Target, a YgjP-like metallopeptidase domain-containing protein from unclassified Oscillospiraceae: MDYLVKRSRRRTVCLQITEDMDVLVRAPMTLANREIERFVEKNAGWIEAQRELLRLRRAAHPEPDAAGLEELRRRAREYLPARVEYFSKIMGLVPAAVKITAAKTRFGSCSGKNSICFSCRLMQYPDAAVDYVVVHELAHIVHKNHGKDFYRLVASVLPDYRERRALLRK

Starting design, an 86-residue minibinder: RSYYSYFDYGEDALEILEEKLKDSSDDEEYQKKLKKVIEDLKEILEEAGSANSKELEELAEQAKEVLADIFIFFGSPSFVHVRYYR

Predicted structure:
């Protein structure tokens, strides 16, 4: 099994499956190559299981072509502002603006001026998961970090937020 | 429960997030959000270094919540999975 090694000042060994499905071992400077090889061999079952899960996720959320991306934008512009308005009233929190992008790097963000952005790619997920992202970004109007009070606010609106969040990993 | 798994996983997550920050380019809002999450996680891990057993339970739960969000909000659906062994 082919794998890459990245050595650093660490005391533990980490095995990572990259987005390109490469196996990357993050290892201490002093760990022998033979020990790394044993670690990878010992975890070959886990590696193949994780690669298969990644293939299934890519099949479930394929990269859209230009027409597909435009359809996601159209759906996002129709759905997301309405959900923001709905939860804004429930939470008593009003964003300065709602924007829609095609970002691959994040589902949502909230600026310091309370402008909220969503990726149209979010429309590839179930409505329950989309609503979690909406509430998450609205909660950042009041709580700028991910402390206990942030999650207490989210839970007060969506008691099942952990289940909704888990849908974003499928 | 195993405090080791969440705090060690948190250290690996930080390494990955800092690589993402280094590789980010002109997306200033992405960089700001990423830096904030890195700070949040660093604070949890630093507090864990001097915490008693009750405080460790609370910090582990906080780390679990933040980690669950980190890779969802900062990656595509095919985002990287981190597995940890000693």
């Amino acid at each position: 099994m082919d794998y890459l090694v990245k050595r650093s000042r660490r005391r533990t060994v980490c095995l990572q499956i990259t987005e390109d499905m490469d196996v990357l071992v993050r290892a201490p400077m002093t760990l022998a190559n033979r020990e790394i090889e044993r670690f990878v061999e010992k975890n070959a079952g886990w590696i193949e299981a994780q690669r298969e899960l990644l293939r299934l996720r890519r099949a479930a959320h394929p990269e859209p072509d230009a027409a597909g991306l435009e359809e996601l934008r159209r759906r996002a512009r129709e759905y997301l502002p309405a959900r923001v308005e709905y939860f804004s009233k429930i939470m008593g929190l009003v964003p300065a603006a709602v924007k829609i992008t095609a970002a691959k790097t994040r589902f949502g963000s909230c600026s310091g001026k309370n402008s909220i952005c969503f990726s149209c790619r979010l429309m590839q997920y179930p409505d329950a998961a989309v609503d979690y992202v909406v509430v998450h970004e609205l909660a950042h109007i009041v709580h700028k970090n991910h402390g206990k009070d942030f999650y207490r606010l989210v839970a007060s609106v969506l008691p099942d937020y952990r289940e909704r969040r888990a849908l974003l990993r499928k | 429960r195993s405090y080791y798994s969440y705090f060690d996983y948190g250290e690996d997550a930080l390494e990955i997030l800092e690589e993402k920050l280094k590789d980010s380019s002109d997306d200033e809002e992405y960089q700001k959000k990423l830096k904030k999450v890195i700070e949040d996680l660093k604070e949890i891990l630093e507090e864990a270094g001097s915490a008693n057993s009750k405080e460790l339970e609370e910090l582990a739960e906080q780390a679990k919540e933040v980690l669950a969000d980190i890779f969802i909000f900062f990656g595509s659906p095919s985002f990287v999975h981190v597995r940890y062994y000693r």

The site had two main regions. Binder helix 1 and the C-terminal tail lay against the target's N-terminal strands, near R10, C14, Q16 and R26. Binder helix 3 met an aromatic surface formed by target F107, Y132, Y151 and Y161, bordered by R162, R165 and R169, while helix 2 touched nearby loops. All structures and binding effects described here were computed, not measured. Substitutions always refer to the binder, and the residues they contact belong to the target.

## Candidate 1

The first candidate was I16L/I72Q/H81Q/R86Y. Binder I16 had rested on target Q16, and I72 on F107, R165, L168 and R169; H81 and R86 only grazed the target. The substitutions left a far weaker predicted binder, with no reliable bound structure. A polar amide may have suited the hydrophobic seat of I72 poorly, though no substitution was tested alone.

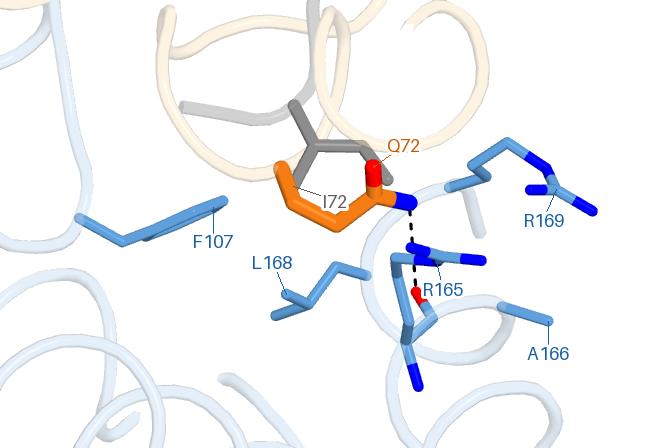
I72Q near target F107, R165, L168 and R169, with the old side chain gray, the new one orange and target residues blue. Each close-up shows one of several predicted models, with close polar atoms joined by dashes; the text goes by what most predictions agree on, which may be fewer bonds.

## Candidate 2

In E15Q/V66S/S78V/V80F, binder E15 had formed salt bridges with target R10 and R26, V80 had lain against Q16, and V66 and S78 had made only glancing contact. Owing to these changes, the modelled complex weakened.

Q15 hydrogen-bonded to target R10 but could no longer pair charges. V78 and F80 settled on target Q16, while binder K33 and D40 lost polar links elsewhere. The added packing apparently did not repay those losses.

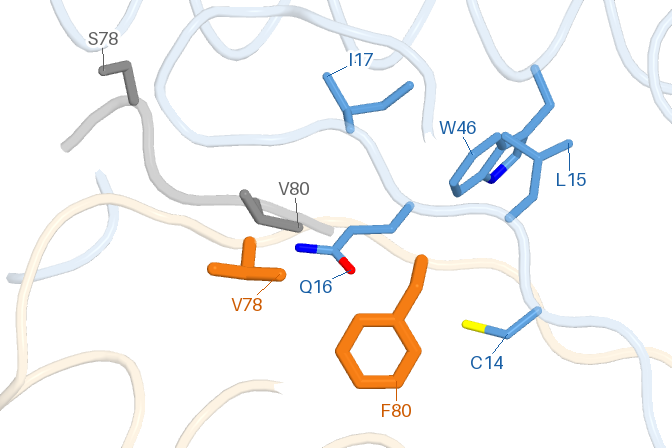
V80F and S78V near target C14, L15 and Q16, with the old binder laid onto the new pose.

## Candidate 3

E15W/E65V/A68D/F79E altered binder E15, the partner of target R10 and R26, and E65, which bridged to R162 and R165 and hydrogen-bonded to Y161. A68 had touched target R165, and F79 had no lasting contact. The set rendered the binder much less potent in the prediction, and no dependable pose emerged. Removing carboxylates from both arginine-rich regions was a plausible cause.

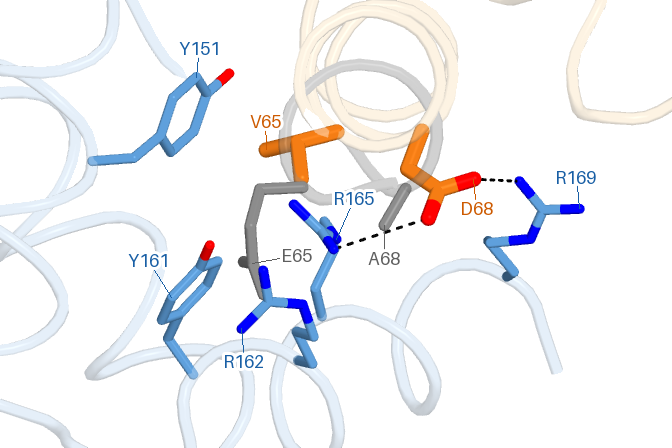
E65V and A68D near target Y151, Y161, R162 and R165.

## Candidate 4

D12Y/E29K/I72V/F73Q replaced binder D12, which paired with target R10, the marginal E29, and the neighbors I72 and F73. Both neighbors had lain on target F107, with F73 also reaching Y132, V133 and H136. The resulting binder was predicted to grip about as firmly as the starting design, which was kept.

Q73 scarcely touched the target, and V72 retained only R165 and L168. Y12, however, spread over target R10, T12, C14 and R26 and made hydrogen bonds there. A gain in one region may have offset a loss in the other.

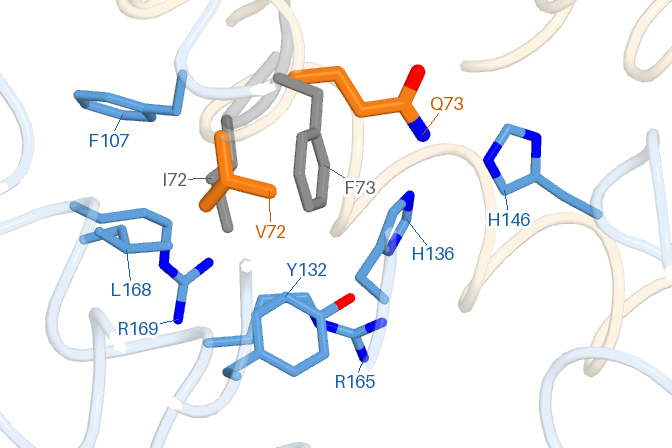
F73Q and I72V near target F107, Y132, H136 and L168.

## Candidate 5

E65V/V66Q changed binder E65, held among target Y151, Y161, R162 and R165, and V66, which brushed H146 and Y151. For this variant, predicted binding deteriorated sharply, and the binder could not be placed with confidence. Valine offers neither charge nor a side-chain hydrogen bond, and the same result in candidate 3 made E65V the likelier cause.

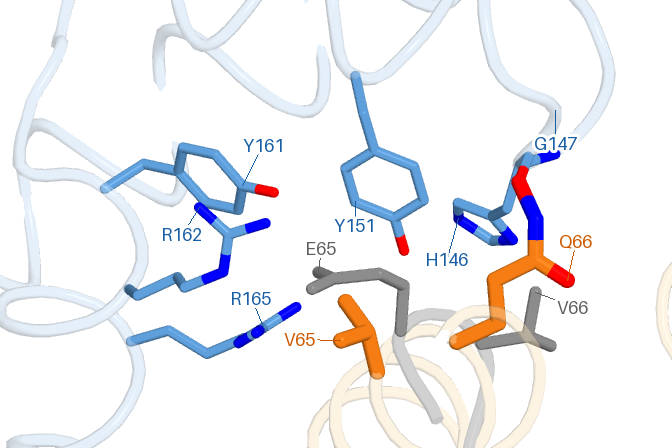
E65V and V66Q near target H146, Y151, R162 and R165.

## Candidate 6

E65D/F71Y shortened the acid facing target R162 and R165 and added a hydroxyl to F71, which had no steady partner. The pair left a stronger predicted binder, now the best design so far.

D65 preserved the glutamate's interactions, while Y71 hydrogen-bonded to target R57 and lay against R169. Either the less flexible acid or the new tyrosine contacts could have supplied the gain.

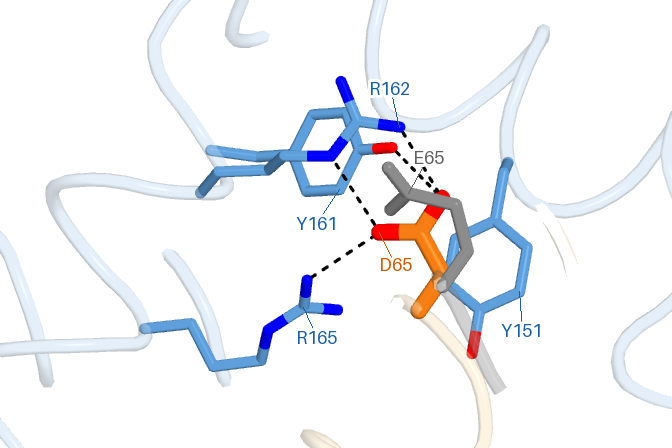
E65D among target Y151, Y161, R162 and R165.

## Candidate 7

K32R/V82F involved binder K32, which had no persistent contact, and V82, which skimmed target T12 and V13. With these changes, the modelled complex stayed about as strong, and candidate 6 remained the parent. R32 only brushed target S111 and G112, and F82 found no stable partner, so the extra bulk seemed to add little.

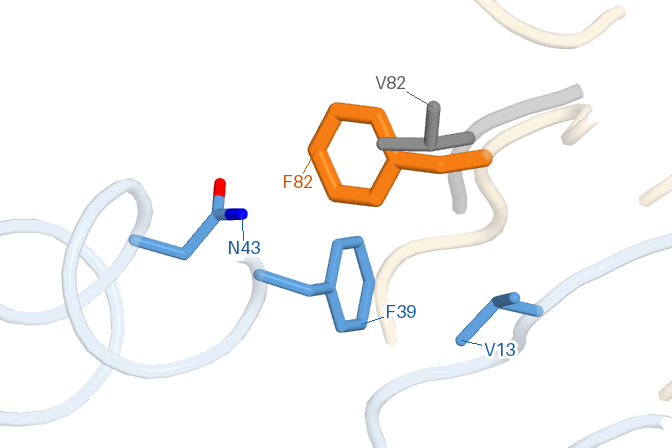
V82F near target V13, F39 and N43.

## Candidate 8

In D8E/E19M/D27N/E29M, binder E19 had formed salt bridges with target K6 and R26, and D27 with R106; D8 and E29 had been unengaged. The substitutions rendered the binder less potent in the model. Neither M19 nor N27 held on to the target, suggesting that these basic residues were better served by acidic partners.

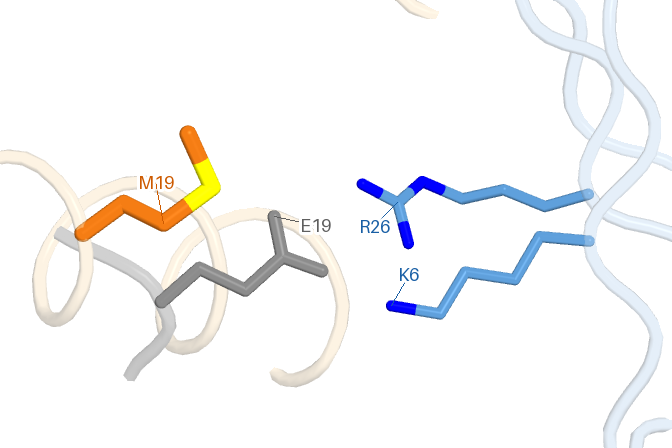
E19M near target K6 and R26.

## Candidate 9

E46K/Y71E/V82Y/Y84L changed the unengaged E46, the Y71 that met target R57 and R169, and V82 and Y84, both loosely near V13. It yielded a binder expected to grip about as firmly as the best design so far, and was not carried forward.

E71 exchanged the hydrogen bond to target R57 for a salt bridge with R169. Y82 and L84 paired their backbones with target V13 and R11, and packed on F39 and L31 respectively. These contacts did not explain the absence of a gain.

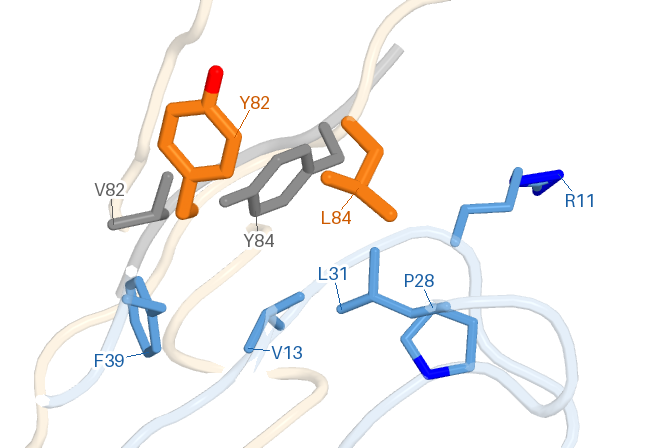
Y84L and V82Y near target R11, V13, L31 and F39.

## Candidate 10

Before I72L/V80Q, binder I72 lay on target F107, R165 and L168, while V80 paired its backbone with L15 and touched W46. For this variant, computed binding deteriorated.

L72 kept target L168 but exchanged F107 and R165 for Y132. Q80 retained the backbone pairing and added a hydrogen bond to W46. The contacts gave no clear reason for the decline.

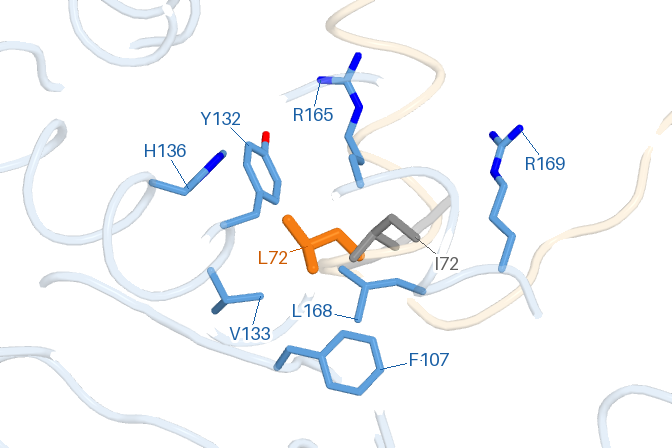
I72L near target F107, Y132, R165 and L168.

## Candidate 11

I72R/Y84L again changed the isoleucine seated on target F107, R165 and L168, along with the lightly engaged Y84. It left a much weaker predicted binder.

R72 lost target F107 and R165 and lay against L168 and R169, while L84 touched C14. Since Y84L had been tolerated within candidate 9, a positive charge on this hydrophobic, arginine-bordered patch was the more likely problem.

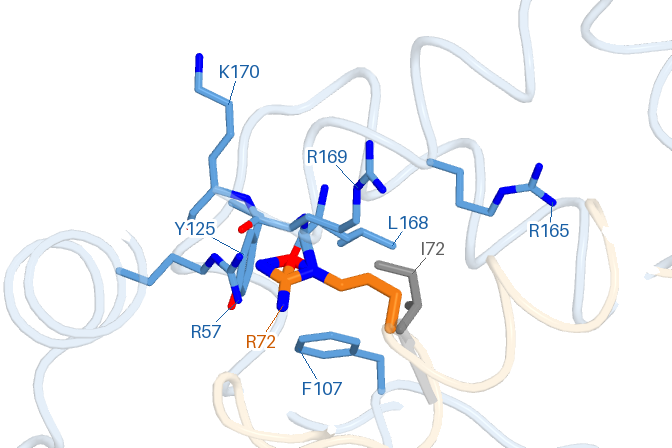
I72R near target F107, R165, L168 and R169.

## Candidate 12

Q62L/I72L combined leucine in that same seat with a change at Q62, which had barely reached target K148. Owing to the pair, the predicted complex strengthened, and this became the best design so far.

L62 packed against target G147, K148 and Y151, while L72 met Y132 and L168, as in candidate 10. Both candidates shared a parent and I72L, so their difference lay in having Q62L or V80Q. Leucine plausibly helped by covering the tyrosine ring and the lysine's hydrocarbon stem.

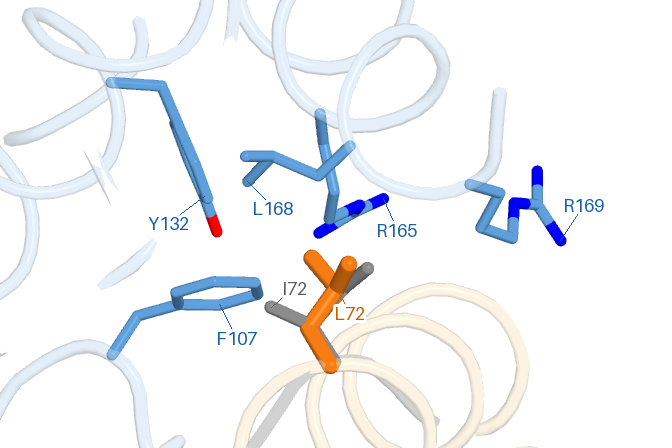
I72L near target F107, Y132, L168 and R169.

## Candidate 13

K36Q/F74V/V80Q/V82F replaced residues with only faint contacts: K36 at target K144, F74 at T105, V80 near L15 and W46, and V82 at V13. The set rendered the binder more potent in the prediction and was carried forward.

Q36 packed on target N145 and F82 on C14 and Q16, while Q80 had no steady contact. Binder H81 gained backbone pairing with target I17 and hydrogen bonds to Q50 and R57. The strand appeared to have slid into a new alignment, which may explain why V80Q and V82F had accompanied no gain earlier.

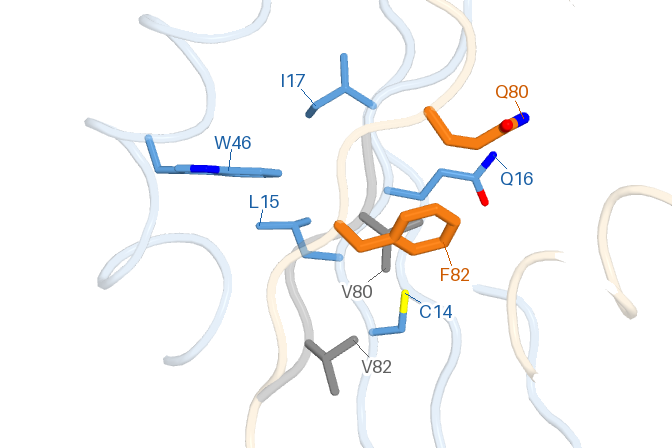
V82F and V80Q near target C14, Q16, I17 and W46, with the old binder laid onto the new pose.

## Candidate 14

In I16V/D65S/F82V/Y84W, binder I16, F82 and Y84 had covered target C14 and Q16 between them, and D65 had bridged to R162 and R165. The resulting binder was predicted to grip less firmly than the best design so far.

V16, V82 and W84 made only fleeting contact. S65 stayed against target Y151 but lost the salt bridges and the hydrogen bond to Y161. Both looser packing and the missing charge probably contributed.

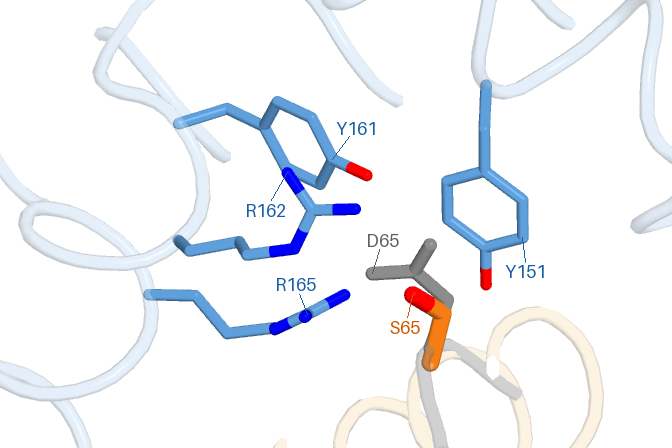
D65S near target Y151, Y161, R162 and R165.

## Candidate 15

D27G/L72V/F79M/R83Q changed binder D27, paired with target R106; L72, resting on R165 and L168; the unengaged F79; and R83, which met L15, N43 and W46. For this variant, modelled binding deteriorated.

G27 lost the salt bridge, and Q83 kept its backbone pairing but no longer reached target N43. V72 added contact with F107, so the lost polar interactions seemed the better explanation.

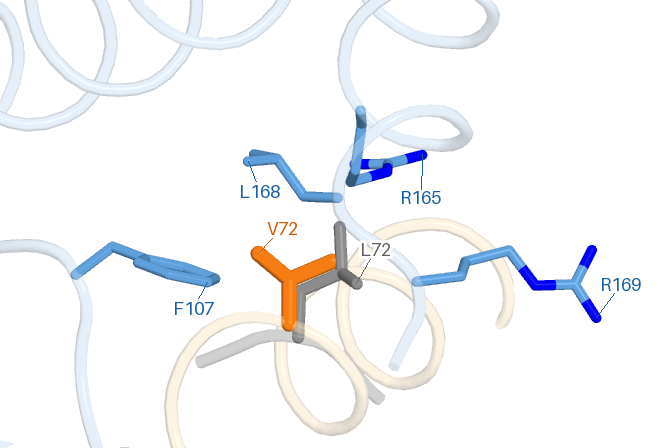
L72V near target F107, R165 and L168.

## Candidate 16

E29Q/L62M/D65R/Y85F altered the marginal E29, the L62 and D65 that shared target Y151, and Y85, which paired with V13 and packed on F39. It left a far weaker predicted binder.

F85 preserved those strand contacts, but M62 and R65 both lost touch with the target. Repulsion between binder R65 and target R162 and R165 probably displaced this stretch of helix 3.

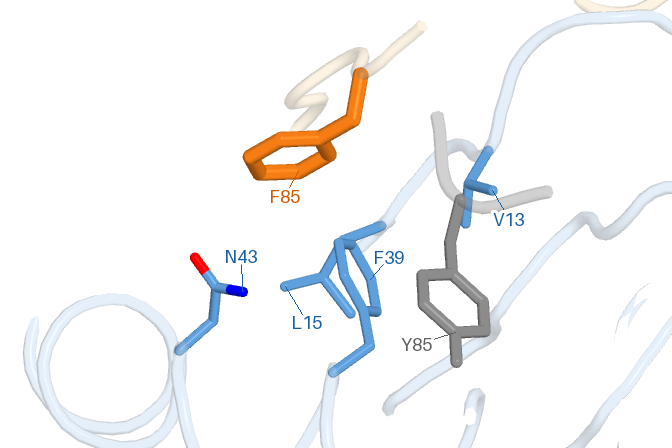
Y85F near target V13, F39 and N43, with the old binder laid onto the new pose.

## What the predictions favored

Candidate 13 was the best overall, with a confidently modelled interface and far better predicted binding than the start. It carried K36Q/Q62L/E65D/F71Y/I72L/F74V/V80Q/V82F.

Final design: RSYYSYFDYGEDALEILEEKLKDSSDDEEYQKKLKQVIEDLKEILEEAGSANSKELEELAELAKDVLADIYLFVGSPSFQHFRYYR

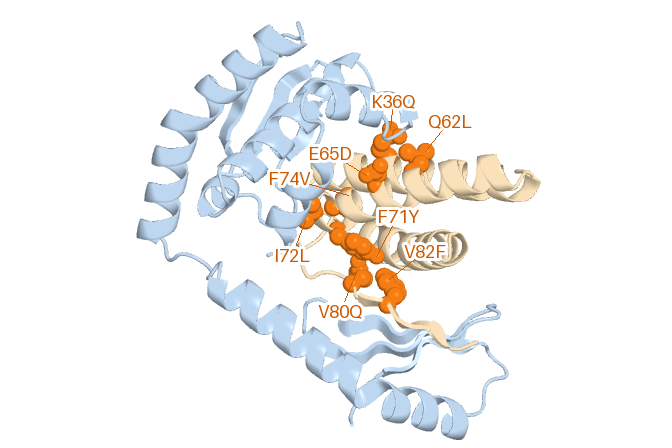
The whole final complex, with the target pale blue, the binder pale orange and side chains that differ from the start as orange spheres.

On binder helix 3, the predictions favored an acid at 65, with D69 alongside, facing target R162 and R165, and leucine at 62 against Y151. Position 72 suited an aliphatic side chain, with no clear winner among isoleucine, leucine and valine. F73 covered the aromatic patch, although its loss was tolerated in a candidate carrying D12Y.

Elsewhere, they favored acids at binder 15, 19 and 27 opposite target K6, R10, R26 and R106. The binder strand did best with H81, R83 and Y85 paired along the target's backbone and F82 covering C14 and Q16. Because substitutions came in groups, these preferences remained inferences. The clearest things to avoid were losing or reversing the negative charge at 65, and placing a polar or basic side chain at 72.